# An antibody Fv against Streptococcus RadC

The binder covers a surface of the DNA repair protein RadC where hydrophobic strand residues lie between polar loops and a short, acidic helical stretch. Every structure and every change in binding described here comes from computation, not experiment.

Target sequence: MAIYLDTQNRIIEQRTIFIGSVRRSIAEPREILYYACKNMATSVIIVHNHPSGSPEPSENDLQFTQKMKRSCEDIGIICLDHIVIGKYQYYSFREETDVL

Starting antibody: VH: EVQLQESGPSLVKPSQTLSLTCSVTGDSVTNRKWSWIRKFPGNKLEYMGYIYTDGSTYYHPSLKSRISITRDTSKNQYYLQLNSVTTEDTATYYCASLSGSVWGAGTTVTVSS VL: DIVLTQSPATLSVTPGDSVSLSCRASQSVDIFLHWYQQKSHESPRLLIKYVVILMSGIPSRFSGSGSGTDFTLSINSVETEDFGMYFCQQNKDDPYTFGGGTKLEIK

In silico complex, binder last:
Amino acid sequence: MAIYLDTQNRIIEQRTIFIGSVRRSIAEPREILYYACKNMATSVIIVHNHPSGSPEPSENDLQFTQKMKRSCEDIGIICLDHIVIGKYQYYSFREETDVL
Amino acid sequence: EVQLQESGPSLVKPSQTLSLTCSVTGDSVTNRKWSWIRKFPGNKLEYMGYIYTDGSTYYHPSLKSRISITRDTSKNQYYLQLNSVTTEDTATYYCASLSGSVWGAGTTVTVSS
Amino acid sequence: DIVLTQSPATLSVTPGDSVSLSCRASQSVDIFLHWYQQKSHESPRLLIKYVVILMSGIPSRFSGSGSGTDFTLSINSVETEDFGMYFCQQNKDDPYTFGGGTKLEIK
């Protein structure tokens, strides 16, 4: 899921981007950025879950987060956070680490 | 799964140092930002301070002269020290991830002569 | 420090009622406002992150709204397990702060 925000940090749109798989498509960043531009968003929050129920980020999640940060910066958009939701716990890249 | 558990004394005398330990399982203590939070009688919650992944700290301005938060990577623990306590420091103390995703069970500390 | 003012302090309801809990910030916290539940003898539990994101295992009868300074936690059709304390919390600025809480109790 991606949550798009305007300049006043109001939610413009919530959009489903990930459908219950640990696999990541190379096209996921492109789709997120397309709707960010389409909505004229200034920032985005990315949310997904792991089918395992574990919120522990994979190496792919880390690489995806770093790529999204760079891509958002290049087009003038802020990636505010990337949240992995598990069964009992969650992981926030912004709040748990210094990556974002 | 990450789990946190507080340990330490339940009674501390005024002017002494309160020392608490948070034992971390399920992740390395260096992989996340951690906090100490206390709940006063009357249900007021207060962040006391945080420790970041690089070991740097932030302390609540009202506590900064008497608080210390440290960690021990080999024991996978982080610690609270609060110097010169008074009865106003009586509270339930929690360790928690900074995100609020994981909390310890809490330990009640009474400051009394 | 950013002060979060929660109202009402106590809310007495019958199971099945729908309720709204208010949190007002002394200055804008943008979307950096989160909701916790704490039941007797338990640790706080995160319900809602970034105003609107419902955590896993939290029933869909919970929802959040607002931005800036005015925020609302809504519970549609309160159930008996929902009684307890509710806190809003901000992490826009250091130090992070909690609201004073709203006690949801049976009428």

Numbering runs sequentially along each chain. Antibody residues are marked heavy or light, and all others belong to the target. Each mutant is built on, and compared with, the baseline: the best design so far.

## The contacts around target Y90 and D81

What happens with G to L at heavy position 26, S to H at heavy 101 and H to P at light 34? The glycine grazes target E56, the serine lies against Y90 and hydrogen-bonds to its backbone, and the histidine grazes E95.

The mutant is predicted to bind worse. Heavy H101 keeps the bond and reaches Q89, but heavy V102 loses Q89, and the other new residues make no lasting contact. No single replacement can be blamed.

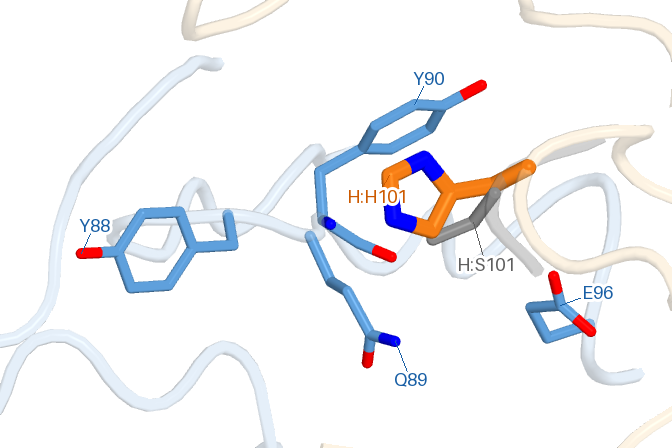
Heavy S101H beside target Q89 and Y90, with the old side chain gray, the new one orange and target residues blue. Only one of the repeated predictions is pictured each time, with dashes for its possible hydrogen bonds; the text goes by what most predictions agree on, which may be fewer bonds.

What about Y to L at light position 50? The tyrosine rests against target I45, D81 and I83 and hydrogen-bonds to D81.

This is expected to hurt greatly, and no reliable binding arrangement emerges. Leucine is hydrophobic too, but probably cannot replace a broad ring with a polar tip.

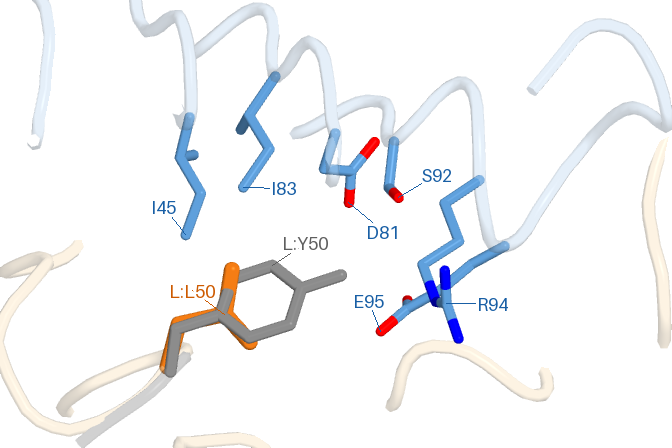
Light Y50L near target I45, D81 and I83.

How does S to T at heavy position 101 fare, where serine bonds to the backbone of target Y90?

Predicted binding is far worse, and the antibody's placement becomes uncertain. Threonine keeps the hydroxyl, so its extra methyl group may crowd the site or disturb the loop.

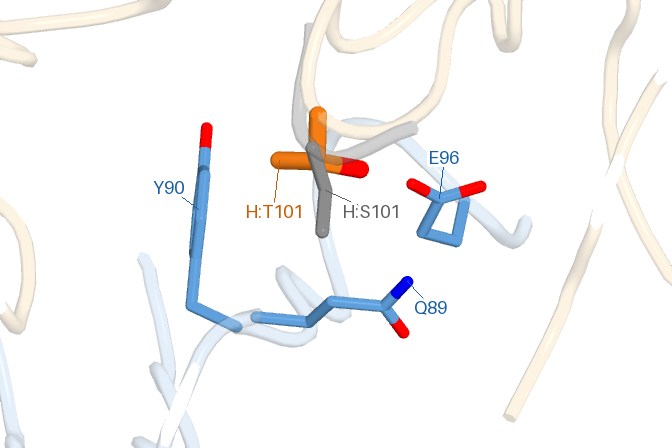
Heavy S101T near target Q89, Y90 and E96.

What follows from K to T at heavy position 33 with S to E at light 56? The lysine forms a salt bridge with target D98 and bonds to the backbone at R94, E96 and T97. The serine bonds to the G86 backbone and touches K87.

The pair is expected to hurt badly, leaving no dependable model of the complex. Removing a positive charge and adding a negative one may suit this acidic surface poorly.

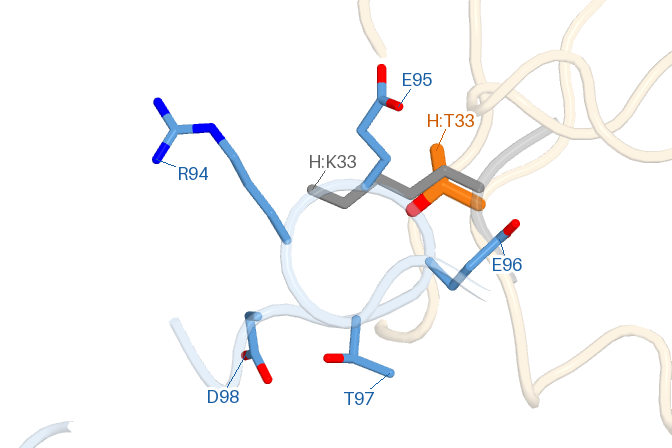
Heavy K33T beside target R94 through D98.

## The N9 loop and the heavy-chain loops

What does I to H at light position 31 do? The isoleucine leans on target N9.

The mutant is predicted to bind better and becomes the baseline. Histidine hydrogen-bonds to N9 and also touches L80, suggesting that this spot rewards a polar group. Light F32 gains L80, light D30 now holds N9 through its backbone, and heavy S101 adds a backbone bond to Y90, although heavy K33 releases R94.

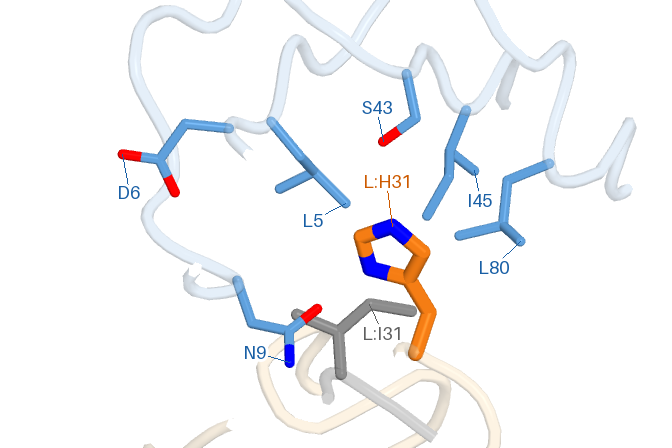
Light I31H near target L5, N9 and L80.

What comes of G to A at heavy position 100, S to R at heavy 101 and S to T at light 56? The glycine grazes target Y90, the heavy serine bonds to it, and the light serine now only brushes I85.

Together they are expected to hurt. Heavy A100 has no stable contact, and light T56 still brushes I85. Heavy R101 touches Y90 but bonds to the Y88 backbone instead, possibly a poor exchange.

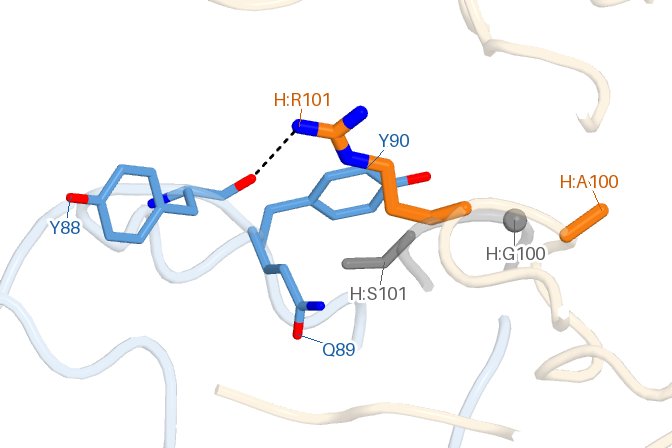
Heavy S101R and G100A near target Y88, Q89 and Y90.

And T to Y at heavy position 53 with D to N at light 30? In this baseline the threonine only skims target E96, while the aspartate's backbone bonds to N9.

Binding is predicted to be much worse. Yet light N30 keeps its bond, and heavy Y53 bonds to Y91 and the E96 backbone while touching T97. These contacts do not explain the loss.

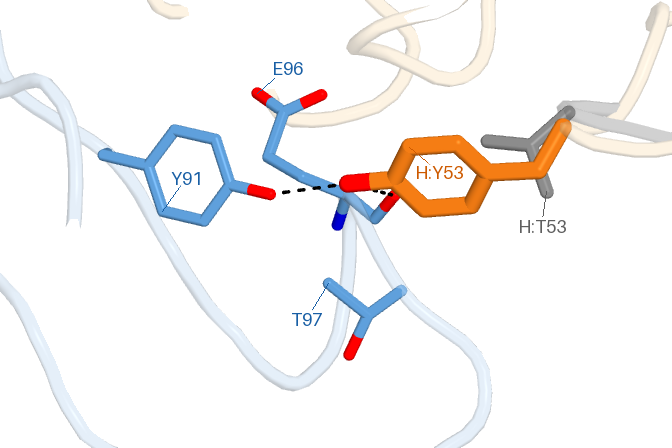
Heavy T53Y near target Y91, E96 and T97.

What results from G to R at heavy position 100, S to L at heavy 101 and I to W at light 53? The first two sit at target Y90, and the isoleucine touches I3 and I45.

This mutant is predicted to bind worse. Heavy R100 pairs with E56 and light W53 touches I3 and V47, but heavy L101 makes no hydrogen bond to Y90. Heavy R32 and K33 also lose their salt bridges to E96 and D98, so the added bulk may shift the heavy chain.

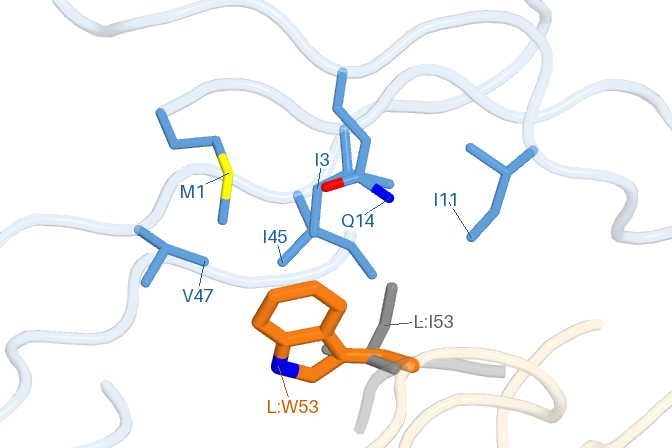
Light I53W near target I3, I45 and V47.

## The hydrophobic strands and their neighbours

How about R to L at heavy position 32, Y to A at light 50 and I to M at light 53? The arginine touches target Y91 and pairs with E96. The tyrosine covers I45 and L80 and bonds to D81, while the isoleucine meets I3 and I45.

The combination is expected to hurt severely, and the complex cannot be modelled with confidence. Losing the tyrosine may be enough, given the earlier leucine result.

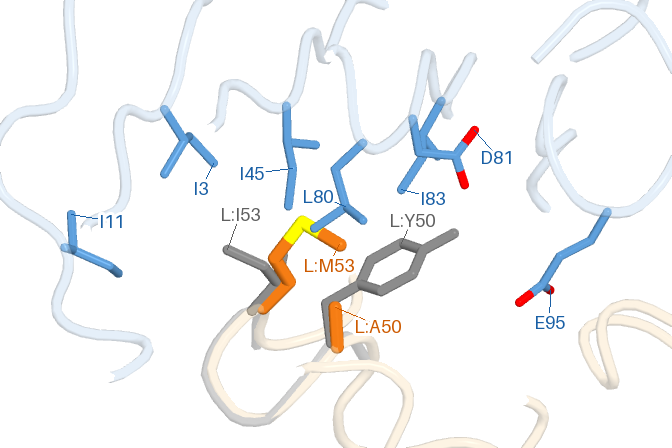
Light Y50A and I53M, laid onto the earlier design's pose, near target I3, I45, L80 and D81.

What happens when S to H at heavy position 101 accompanies F to L at light 32? The serine bonds to target Y90, and the phenylalanine rests on L80.

The prediction is far worse binding. Heavy H101 touches Y90 without hydrogen bonds, and light L32 hardly reaches L80. Either loss could contribute.

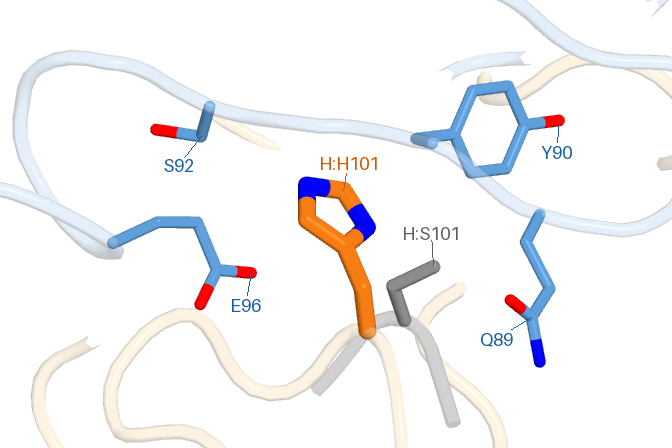
Heavy S101H near target Q89, Y90 and S92.

What of S to F at heavy position 101, F to Q at light 32 and V to N at light 51? The original residues contact target Y90, L80 and N9, respectively.

These are expected to hurt greatly, with no trustworthy placement found. Crowding at heavy 101 and lost hydrophobic contact in the light chain are both plausible causes.

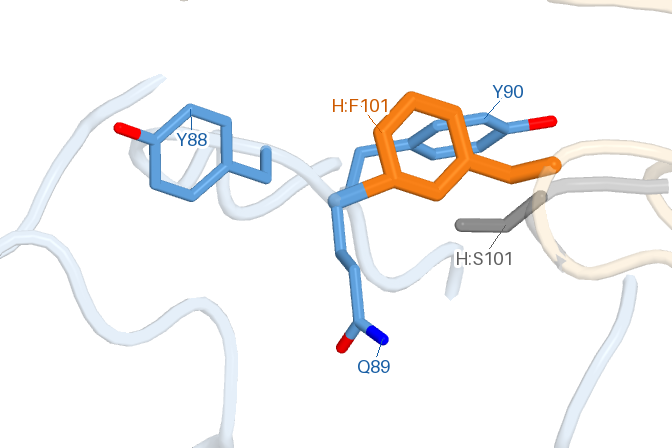
Heavy S101F near target Y88, Q89 and Y90.

How do I to L at light position 53 and D to K at light 94 fare? The isoleucine touches target I3 and I45, and the aspartate has no persistent contact.

They are expected to help, and both enter the baseline. Light L53 keeps only I45, and light K94 stays clear of the target. Heavy R32 gains a bond to the Y90 backbone, and the heavy K33 backbone gains one to E96. A more positive charge may suit the acidic surface, but neither replacement is tested alone.

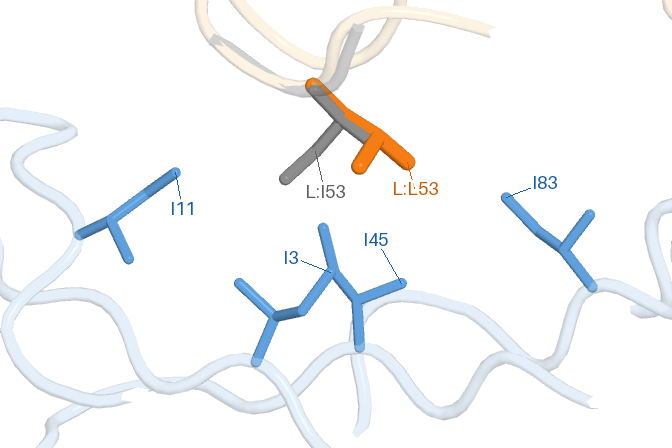
Light I53L near target I3, I11, I45 and I83.

What follows from S to D at heavy position 101, Y to R at light 50 and S to R at light 56? These residues bond to target Y90, bond to D81 and brush I85, respectively.

The mutant is predicted to bind far worse, and its position is unresolved. Arginine could in principle pair with D81, but this set alters both positions already shown to be sensitive.

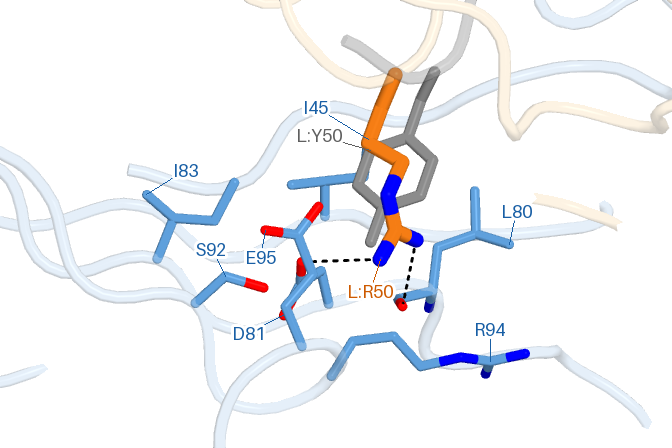
Light Y50R near target I45, D81, R94 and E95.

## The acidic helix and the light-chain loops

What about R to K at heavy position 32, S to T at heavy 99 and H to S at light 31? The arginine pairs with target E96, touches Y91 and bonds to the Y90 backbone. The serine bonds to Y90 and E96 and touches E95. The histidine bonds to N9 and touches L80.

Better binding is predicted, and all three are carried forward. Heavy K32 moves its salt bridge to E56. Heavy T99 keeps the backbone bond to Y90 and nestles against Y90, E95 and E96, though the E96 bond goes. Light S31 preserves the histidine's contacts, and light V52 trades N9 for L5. A closer fit may explain the shared gain.

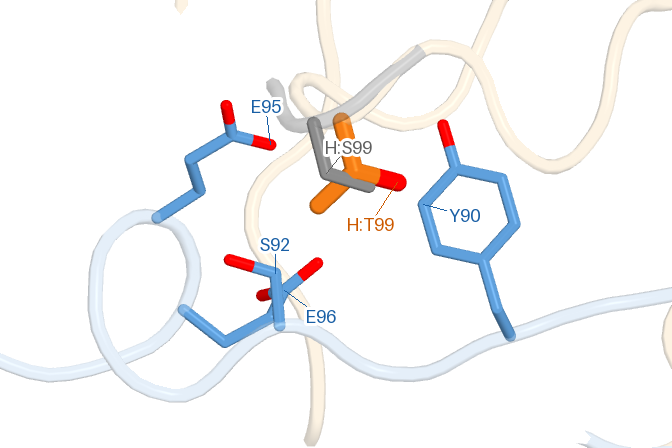
Heavy S99T near target Y90, E95 and E96.

What do D to F at light position 30 and S to V at light 56 do? The aspartate's backbone bonds to target N9, and the serine skims I85.

The pair is expected to hurt. Both contacts survive, but heavy S101 loses its hydrogen bonds to Y90. The local contacts do not explain this distant change.

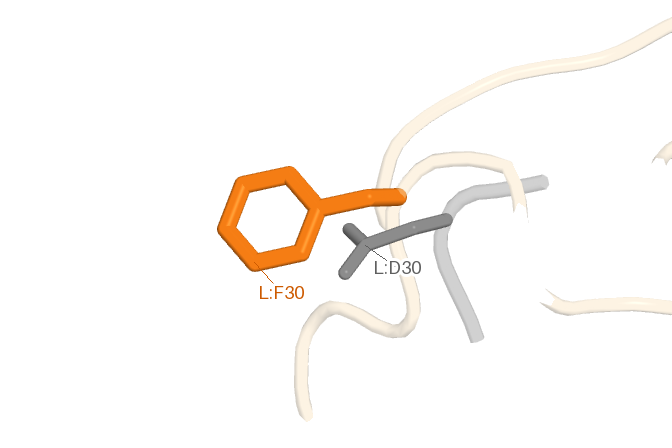
Light D30F, with no target residue close enough to draw.

What comes of L to Y at heavy position 98, Y to F at light 50 and N to Y at light 91? The leucine grazes target E95, the tyrosine bonds to D81 while covering I45 and L80, and the asparagine bonds to E95.

Predicted binding falls sharply. Heavy Y98 only skims R94 and E95. Light F50 keeps its neighbours and adds R94 but cannot bond to D81, while light Y91 loses E95. Heavy K32 also returns from E56 to E96. The missing hydrogen bonds probably matter, since buried carboxylates need polar partners.

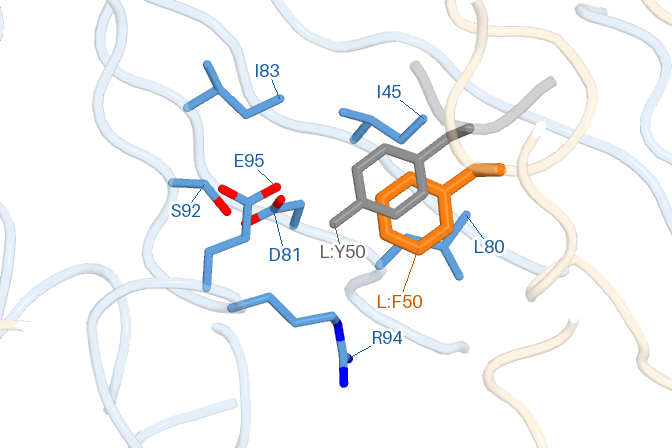
Light Y50F near target I45, L80, D81 and R94.

## What this target wants

The best design carries heavy R32K and S99T with light I31S, I53L and D94K. It is predicted to bind far better than the start, with a confidently modelled interface.

Final antibody: VH: EVQLQESGPSLVKPSQTLSLTCSVTGDSVTNKKWSWIRKFPGNKLEYMGYIYTDGSTYYHPSLKSRISITRDTSKNQYYLQLNSVTTEDTATYYCASLTGSVWGAGTTVTVSS VL: DIVLTQSPATLSVTPGDSVSLSCRASQSVDSFLHWYQQKSHESPRLLIKYVVLLMSGIPSRFSGSGSGTDFTLSINSVETEDFGMYFCQQNKDKPYTFGGGTKLEIK

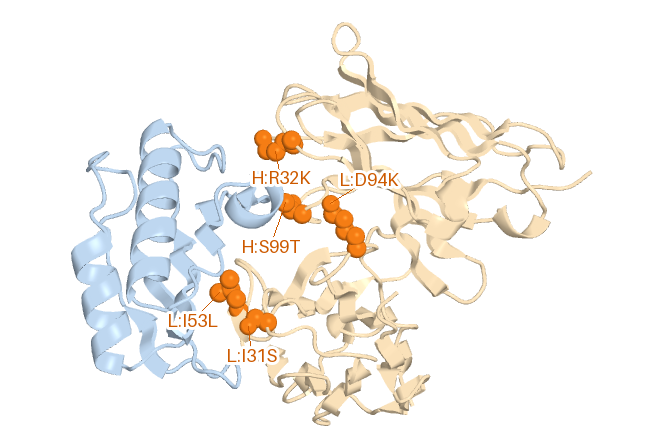
The final complex, with the target pale blue, the binder pale orange and side chains that differ from the start as orange spheres.

The predictions favor tyrosine at light 50, with its ring against target I45 and L80 and its hydroxyl bonded to D81. They also favor serine at heavy 101, bonded to target Y90, with heavy T99 and light L46 and M55 around that ring. Every mutant that changes light 50 or heavy 101 is predicted to bind worse, even with conservative replacements.

Near the target's acidic E56, E95 and E96, the favored design uses positive heavy K32, heavy K33 and light K49, plus polar light N91. At target N9, a hydrogen-bonding side chain at light 31 is preferred, with light F32 covering L80 nearby. The predictions argue against adding bulk at heavy 101, removing the polar partners of D81 and E95, or assuming that extra contacts alone improve a design.